# Side-chain swaps in a minibinder for molybdopterin synthase

A tryptophan lies on a strand of the catalytic subunit of bacterial molybdopterin synthase, offering its broad ring to a binding partner. What should a 63-residue minibinder place on and around it? Every structure and every effect on binding here comes from a predictive model and its assessment of the interface, with nothing measured.

Target sequence: MKRHLILTPDPIDEAALIAGRSMSHGMGAVIIFLGVVRGTEGEATIAAIDYEAFQKMAERQFGLLFDQMEKRWPIESVSLVHRVGVVRVNEASLWVEIVAPHRGEAFAACQWLIDEMKRVVPIWKKPLTGEGPADTVGEGEKGKGGKGDRRGVK

Starting binder: MLVQEYEFEDKNGIEFSVKIYRDGDELYYELYNTENLSEEEKELPREFGEKSVEKIKLGIRKI

Modelled complex:
């Protein structure tokens, strides 16, 4: 499986990404997903999102996801571009391209990759409204009887 | 009090986590299910835990 990962402050150049695609003769599907910044975050209206990646761990986690994808589906190539820095409403922050033999594996792998990256890839988003950041976290949603060890690892 | 939980996967697809807690006016992190990582590999979750504490102080969330 061929793989490309780009974390960049630059706008996503869709024409260059399409022009750079190569396909073997056994491939019959290309899926492209664009993640686009919406004008709302929760119930708030926003103007942009400021993205920050923890670069080393983000690259590691994407590499692991690509390894898992290669084992599960006959994907020829995956190309993923995520923007960092300020991305305005209606601009794309994410490009995912998958080349596969048939549409079934292309759709399945694409959906799986996007869902998993949101779970395990360390990228932060800060909504920008012009009123400054506002968040409250840590309400008491209990139900965790787990055995977690406390490790003040420093 | 648990403030935030971040889930990750290792090379075998086994989940591990970084949990952020508040105790009074202190924030700290704990690593869960990281015992299979080498000491060098544990450096990344530790650095992430430190940065995540800073992000929570600033009100910044993960995607």
């Amino acid at each position: 499986m061929k793989r490309h990962l780009i974390l960049t402050p630059d706008p996503i150049d869709e024409a260059a990404l399409i022009a750079g695609r190569s396909m073997s003769h056994g491939m019959g599907a290309v899926i492209i997903f664009l993640g686009v910044v919406r004008g709302t975050e929760g119930e708030a209206t926003i103007a942009a999102i400021d993205y920050e990646a923890f670069q080393k761990m983000a690259e590691r986690q994407f590499g692991l996801l690509f390894d898992q994808m290669e084992k599960r589906w006959p994907i020829e190539s995956v190309s993923l571009v995520h923007r960092v820095g300020v991305v305005r409403v209606n601009e794309a922050s994410l490009w995912v391209e998958i080349v596969a033999p048939h549409r079934g594996e292309a759709f399945a792998a694409c959906q799986w990759l996007i869902d998993e990256m949101k779970r395990v890839v360390p990228i932060w988003k800060k909504p920008l409204t012009g009123e400054g950041p506002a968040d409250t976290v840590g309400e008491g949603e209990k139900g965790k009887g787990g055995k977690g060890d406390r490790r003040g690892v420093k | 009090m648990l403030v935030q939980e971040y889930e990750f996967e290792d090379k075998n697809g086994i989940e591990f986590s970084v949990k952020i807690y508040r105790d009074g006016d202190e924030l700290y992190y704990e690593l869960y299910n990281t015992e299979n990582l080498s000491e060098e590999e544990k450096e990344l979750p530790r650095e992430f835990g430190e940065k995540s504490v800073e992000k929570i102080k600033l009100g910044i969330r993960k995607i």

That tryptophan is Trp124, and with Phe54, Met57 and Pro122 it forms a hydrophobic patch on the target. The starting binder lays its helix across the patch, while its last strand pairs with the backbone of target Ile123 and Lys125. Each step makes one swap in the best design so far.

## Glu7Pro

What happens when proline replaces Glu7 in the binder's first strand? Predicted binding is much stronger, and Glu7Pro is carried forward. The glutamate only grazes target Arg119 and Val120, whereas proline rests against Arg119. The binder also shifts, gaining a hydrogen bond from its Glu9 to target Gln68 and losing the salt bridge from its Glu41 to target Arg60. Proline often disrupts strands, but here its rigid ring may favor a backbone shape that suits the target.

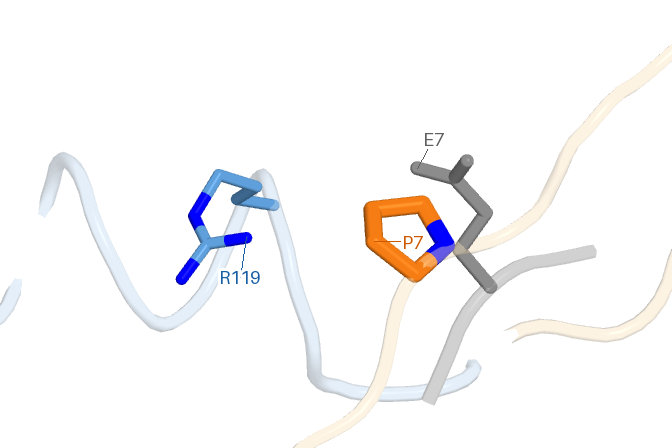
Glu7Pro is shown with the old side chain in gray, the new one in orange and target Arg119 in blue. Throughout, dashed lines are the polar contacts of just the one model drawn; the text counts only contacts that most of the models share.

## Phe48Asp

Can aspartate stand in for Phe48 on the binder's helix? The swap brings a large predicted loss. Phenylalanine touches target Phe54, Met57, Pro122 and Trp124, and with aspartate the binder cannot be placed reliably. There are no new contacts to interpret, but a small, charged group would probably cover this patch poorly and pay heavily for shedding its water.

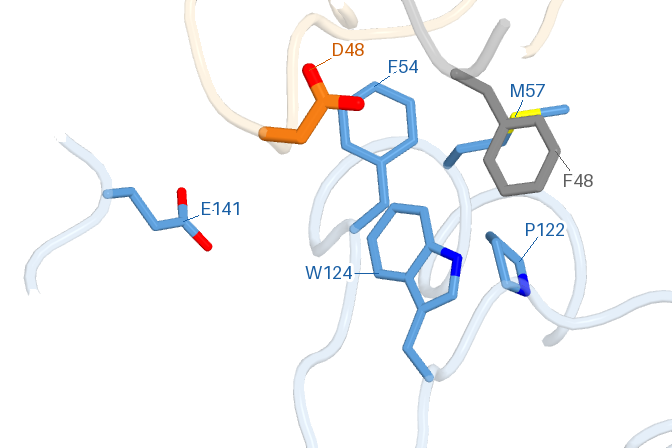
Phe48Asp is laid onto the earlier design's pose, near target Phe54, Met57, Pro122 and Trp124.

## Phe48Leu

How does leucine fare in the same place? Phe48Leu gives a predicted gain and joins Pro7 in the best design so far. Leucine keeps the contacts with target Phe54, Pro122 and Trp124 but gives up Met57.

As the binder resettles, its Gln4 hydrogen-bonds to the backbone of target Arg119, and its Tyr6 meets target Val120 and Pro122. Binder Phe8 leaves those two residues, and binder Pro7 leaves Arg119. The benefit may come from this new seating, allowed by a smaller side chain that is still hydrophobic.

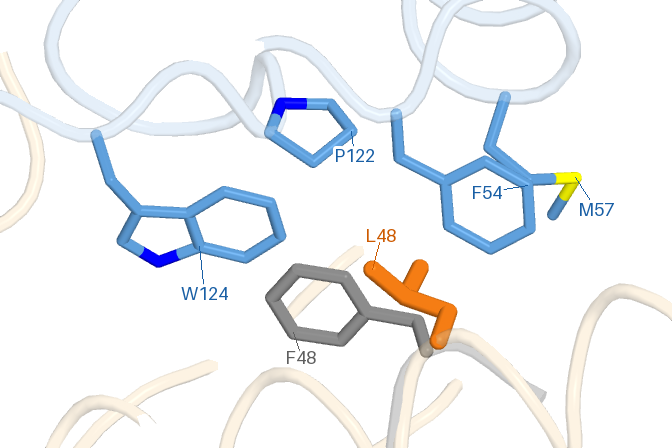
Phe48Leu appears with target Phe54, Met57, Pro122 and Trp124.

## Pro7His

What does histidine do in place of binder Pro7? Predicted binding is sharply reduced, so proline stays. The backbone hydrogen bond to target Gln61 survives, but the contact with target Val120 goes. Binder Gln4 and Glu9 also lose their hydrogen bonds to target Arg119 and Arg60, although binder Lys62 gains one to Arg119. Proline seems to help position the surrounding strand.

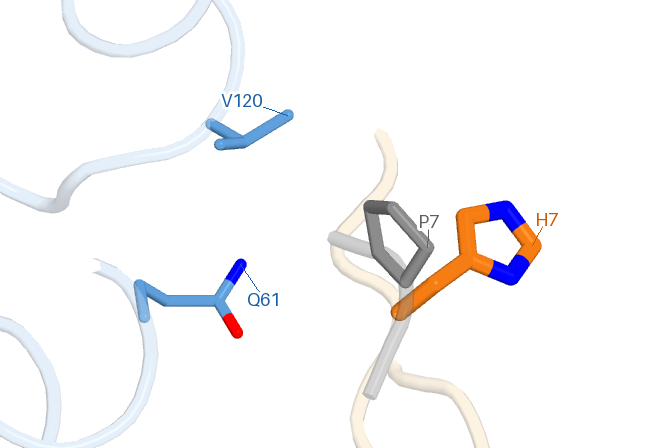
Pro7His is drawn beside target Gln61 and Val120.

## Lys62Leu

Suppose Lys62, in the binder's last strand, becomes leucine: what follows? Predicted binding is essentially unchanged, and lysine is kept. Lysine hydrogen-bonds to the backbone of target Lys118 and Val121 and leans on Trp124. Leucine cannot make those side-chain bonds, but touches both Pro122 and Trp124, while binder Ile63 gains a backbone hydrogen bond to target Lys118. The new interactions plausibly offset the old.

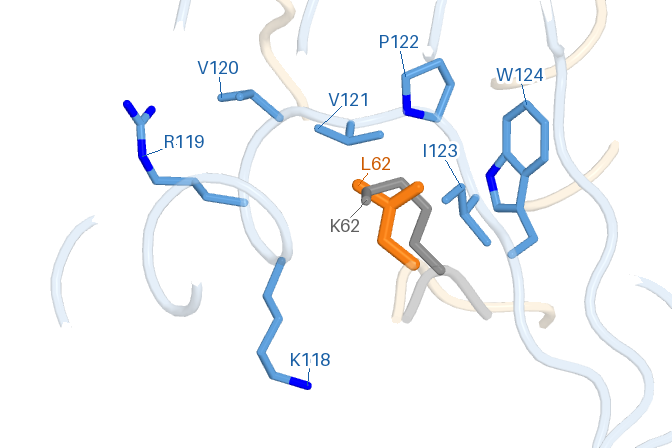
Lys62Leu is shown along the target stretch from Lys118 to Trp124.

## Lys51Met

Does it matter if Lys51 on the binder's helix becomes methionine? The swap is predicted to be tolerated, with no clear gain, and is set aside. Methionine keeps lysine's contact with target Phe54 and adds Trp124. However, the binder moves and its Leu48 loses touch with that tryptophan, so one contact may simply replace another.

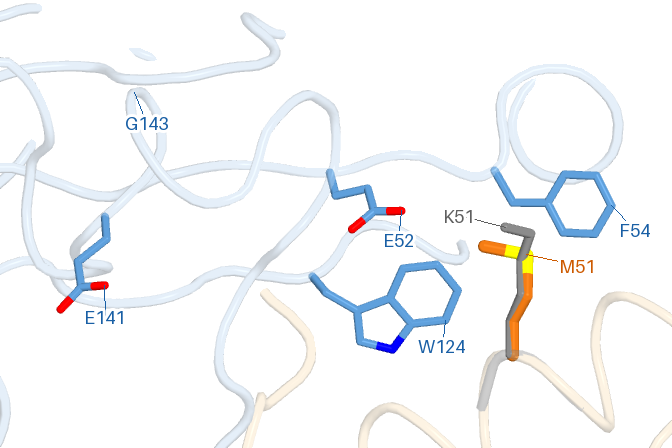
Lys51Met appears near target Glu52, Phe54 and Trp124.

## Lys51His

And if binder Lys51 becomes histidine? Predicted binding is much weaker. Both side chains touch target Phe54, so the contacts do not explain the result. One possibility is that the long, flexible chains of lysine and methionine fit where a short, stiff ring does not.

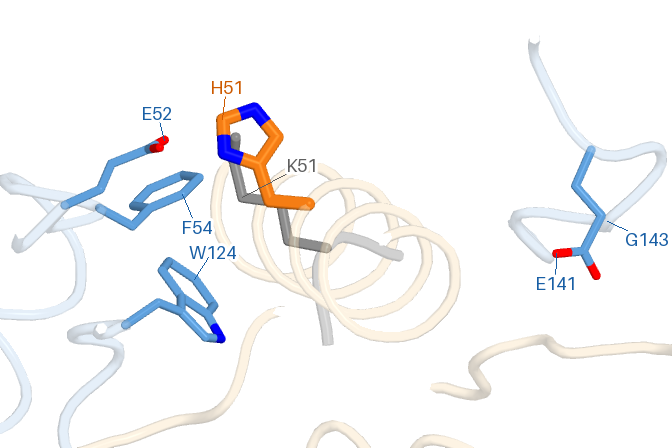
Lys51His is drawn with target Glu52, Phe54 and Trp124.

## Glu54Tyr

What comes of putting tyrosine in place of Glu54 on the binder's helix? This variant is far inferior by the score. The glutamate has no consistent partner on the target, yet with tyrosine the model finds no trustworthy arrangement of the complex. The contacts leave the cause open, and they warn against assuming that a residue without a partner is free to change.

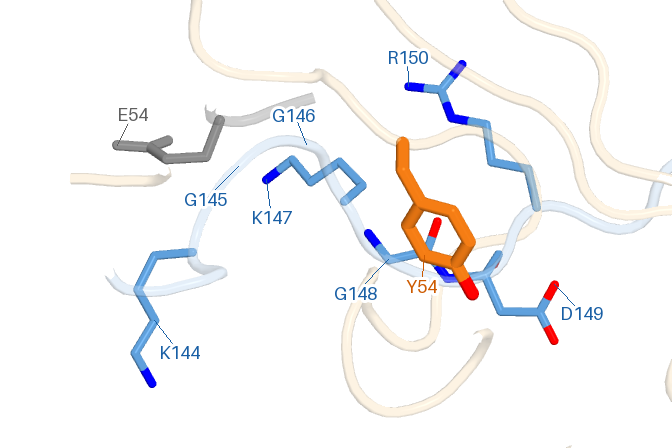
Glu54Tyr is laid onto the earlier design's pose, beside the target stretch from Lys144 to Arg150.

## Glu50Gln

One helical turn away, what is the effect of changing binder Glu50 to glutamine? Predicted binding stays about level, and glutamate remains. Neither residue makes lasting contact with the target. Glutamine removes the charge while preserving the shape, which suggests that this charge matters little.

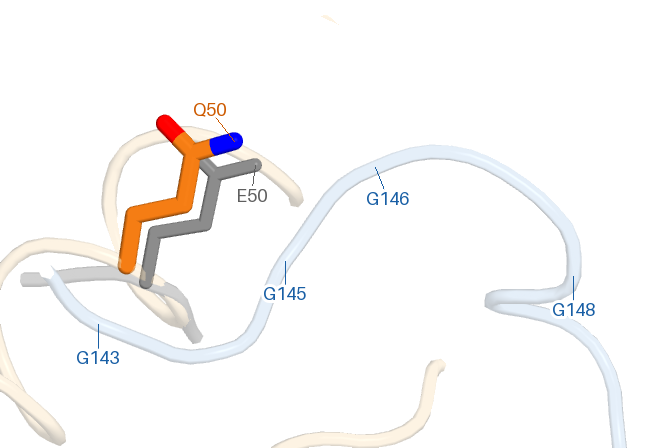
Glu50Gln is shown with target Gly143, Gly145, Gly146 and Gly148.

## Phe8Trp

How does the binder's first strand respond to tryptophan in place of Phe8? The swap is predicted to be severely damaging. Phenylalanine lies along a target helix, against Met57, Arg60, Gln61 and Leu64, and tryptophan retains only Gln61 and Leu64. Binder Glu9, Phe16 and Pro45 lose contacts with the same helix. The larger ring probably cannot nestle as closely and displaces its neighbors.

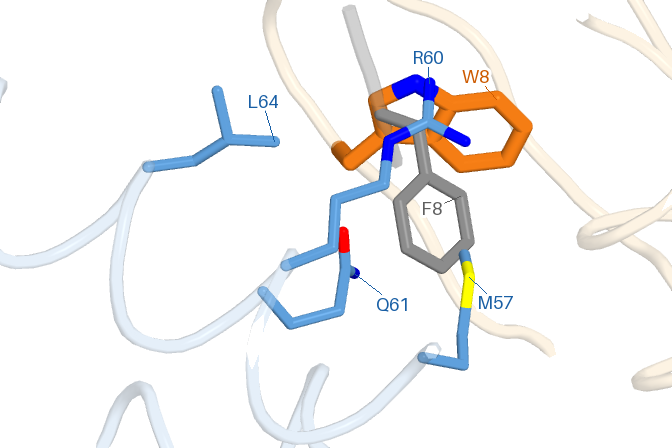
Phe8Trp appears alongside target Met57, Arg60, Gln61 and Leu64.

## Ile63Trp

What about tryptophan at the binder's C-terminus, replacing Ile63? A large predicted loss follows. Isoleucine sits against target Tyr51, Lys118 and Ile123. Tryptophan loses Tyr51 but adds target His82, Met117 and Val121, and the backbone bond to Ile123 holds. Elsewhere, binder Gln4 loses its bond to target Arg119, and binder Phe8 parts from target Arg60 and Leu64. Accommodating the bulky ring seems to cost more at the first strand than it earns locally.

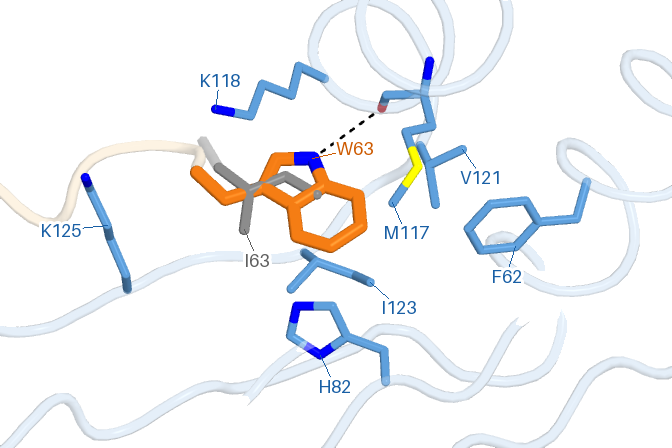
Ile63Trp is drawn among target His82, Met117, Lys118, Val121 and Ile123.

## Leu48Val

Where does valine rank against Leu48 on the binder's helix? It is far inferior by the score, and leucine stays. Valine touches target Phe54, Met57 and Pro122 but misses Trp124, and binder Phe8, Phe16 and Pro45 lose contacts with the target helix. Valine is shorter than leucine and branches next to the backbone, so both reach and helix stability may suffer.

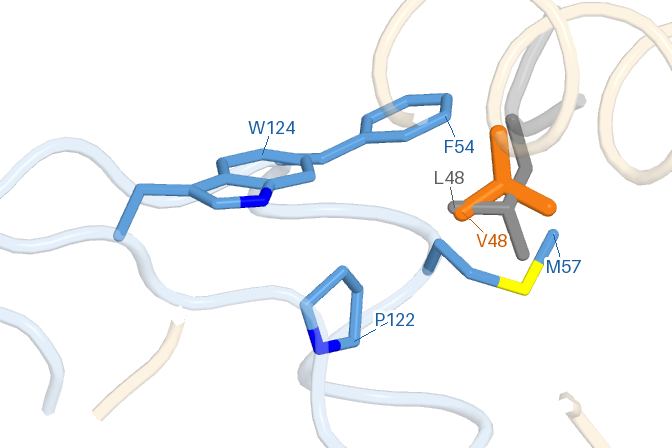
Leu48Val is shown with target Phe54, Met57, Pro122 and Trp124.

## Leu44Arg

What if Leu44, also on the binder's helix, becomes arginine? Predicted binding hardly moves, and the swap is not adopted. Both residues contact target Phe54, Lys56 and Met57, although arginine brings its positive charge close to that of Lys56. Its hydrocarbon stem presumably does leucine's job, while water may soften the repulsion at its tip.

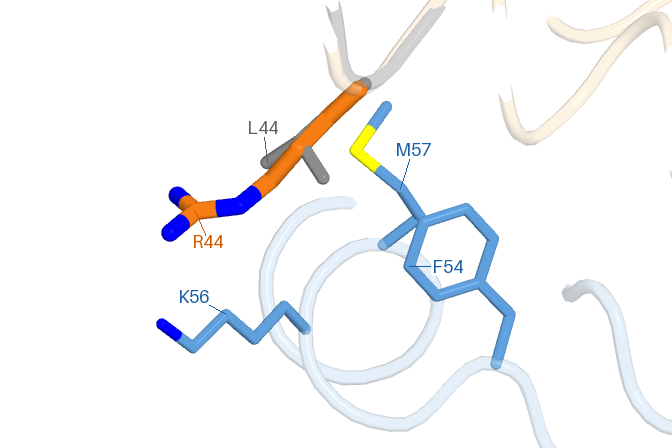
Leu44Arg appears beside target Phe54, Lys56 and Met57.

## Tyr29Asn

How does asparagine compare with Tyr29 in the binder's third strand? The two are about equal by the score, so tyrosine is retained. It only brushes target Asp149 and Arg150, and asparagine has no persistent contact. That glancing touch on a target loop appears to contribute little.

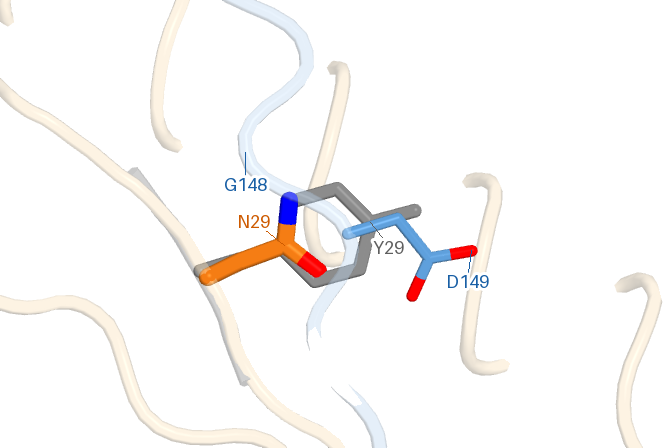
Tyr29Asn is drawn near target Gly148 and Asp149.

## Leu48Tyr

What does tyrosine bring in place of binder Leu48? Predicted binding is greatly reduced. Tyrosine touches target Phe54, Pro122 and Trp124 as leucine does, and adds Met57. But the binder shifts: despite new contacts elsewhere, its Gln4 and Tyr6 lose the hold on target Arg119, Val120 and Pro122 that arrived with leucine. Since phenylalanine also ranks below leucine, a ring may be too bulky for that seating, and tyrosine's hydroxyl may be a further burden on a nonpolar patch.

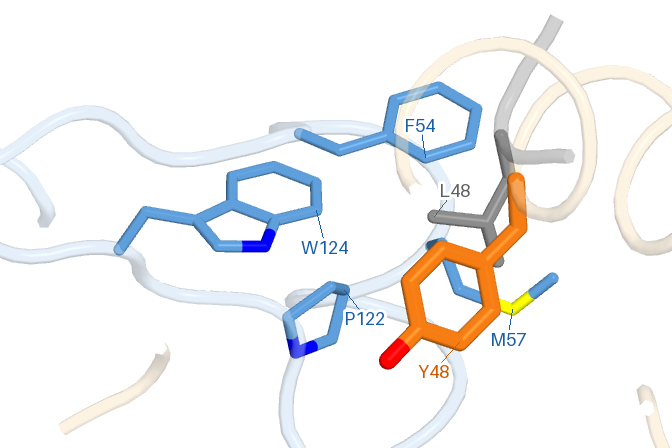
Leu48Tyr is shown among target Phe54, Met57, Pro122 and Trp124.

## Phe16Ile

Can isoleucine take over from Phe16 in the binder's second strand? The result is a steep predicted loss. Phenylalanine rests against target Arg60, while isoleucine finds no regular partner. Binder Phe8, Pro45 and Leu48 also lose target Leu64, Met57 and Trp124, respectively. A flat ring suits an arginine side chain, and this one may also brace the nearby interface.

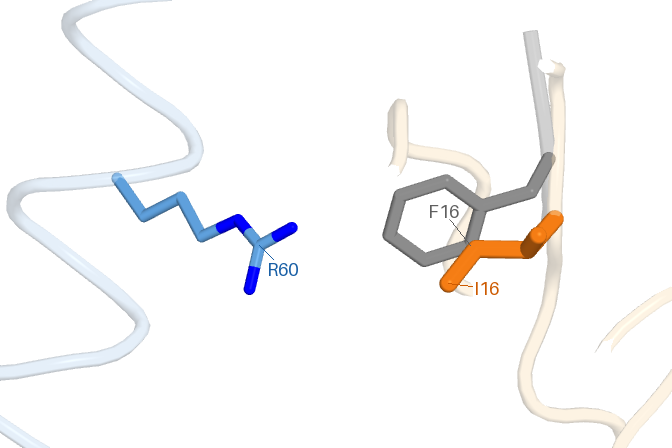
Phe16Ile appears with target Arg60.

## Lys62Met

How does methionine perform in place of binder Lys62? It is predicted to be tolerated, without a clear advantage, so lysine remains. The hydrogen bonds to target Lys118 and Val121 give way to nonpolar contact with Val120 and Val121, and the contact with Trp124 persists. The binder shifts, and its Ile63 leaves target Lys118. As with leucine here, packing seems able to substitute for hydrogen bonding.

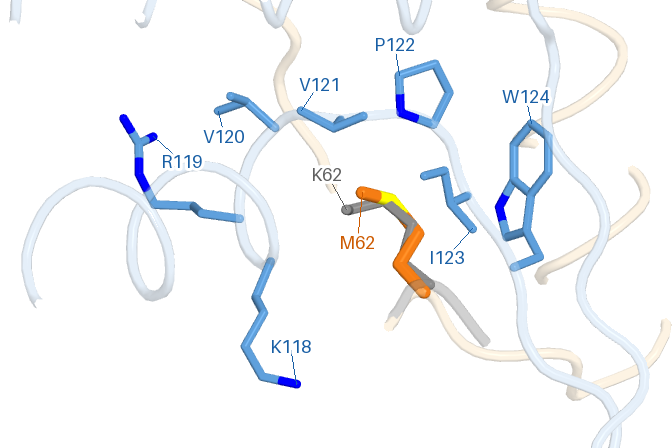
Lys62Met is drawn along target residues Lys118 to Trp124.

## Arg61Leu

What happens next door, when binder Arg61 becomes leucine? Predicted binding is weaker, and arginine is kept. Both residues make the same backbone hydrogen bond with target Lys125, so the contacts offer no explanation. Arginine might help through overall charge or by supporting the binder's own fold.

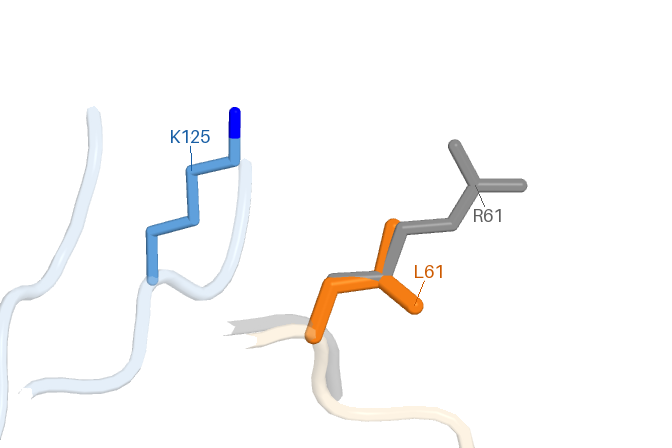
Arg61Leu is shown next to target Lys125.

## What the target wants from a binder

The best design overall carries Glu7Pro and Phe48Leu. Its predicted binding is much stronger than that of the start, and its interface is modelled with confidence.

Final binder: MLVQEYPFEDKNGIEFSVKIYRDGDELYYELYNTENLSEEEKELPRELGEKSVEKIKLGIRKI

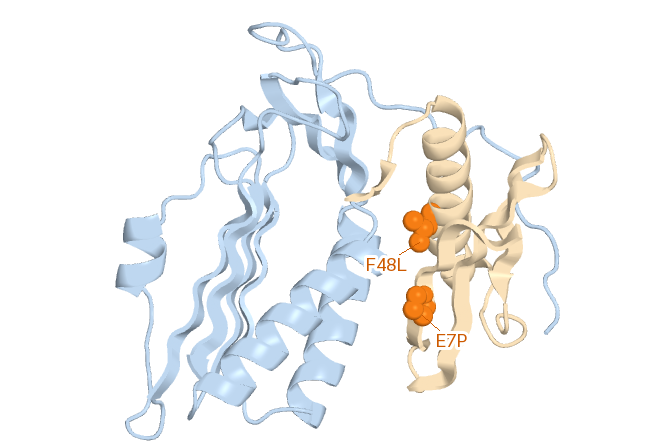
The whole final complex has the target in pale blue and the binder in pale orange, with the side chains from Glu7Pro and Phe48Leu as orange spheres.

The predictions favor a medium-sized hydrophobic side chain at binder position 48, facing target Phe54, Pro122 and Trp124. Leucine ranks above phenylalanine, while valine, tyrosine and aspartate fare badly. They also favor proline at binder position 7, beside target Val120, and phenylalanines at positions 8 and 16, against the target helix bearing Arg60.

In the binder's last strand, the preferred design pairs its backbone with target Ile123 and Lys125, keeping arginine at position 61 and a compact isoleucine at 63. Binder positions 44, 51 and 62 accept either charged or nonpolar residues among those tried with a substantial aliphatic chain, and positions 29 and 50 tolerate the amides tested.

The predictions argue against tryptophan at binder positions 8 and 63, histidine at 7 and 51, isoleucine at 16 and tyrosine at 54. Every swap that introduces a new aromatic side chain brings a large predicted loss, even when it adds local contacts. What they favor is a side chain that fits its own spot while leaving the rest of the interface seated.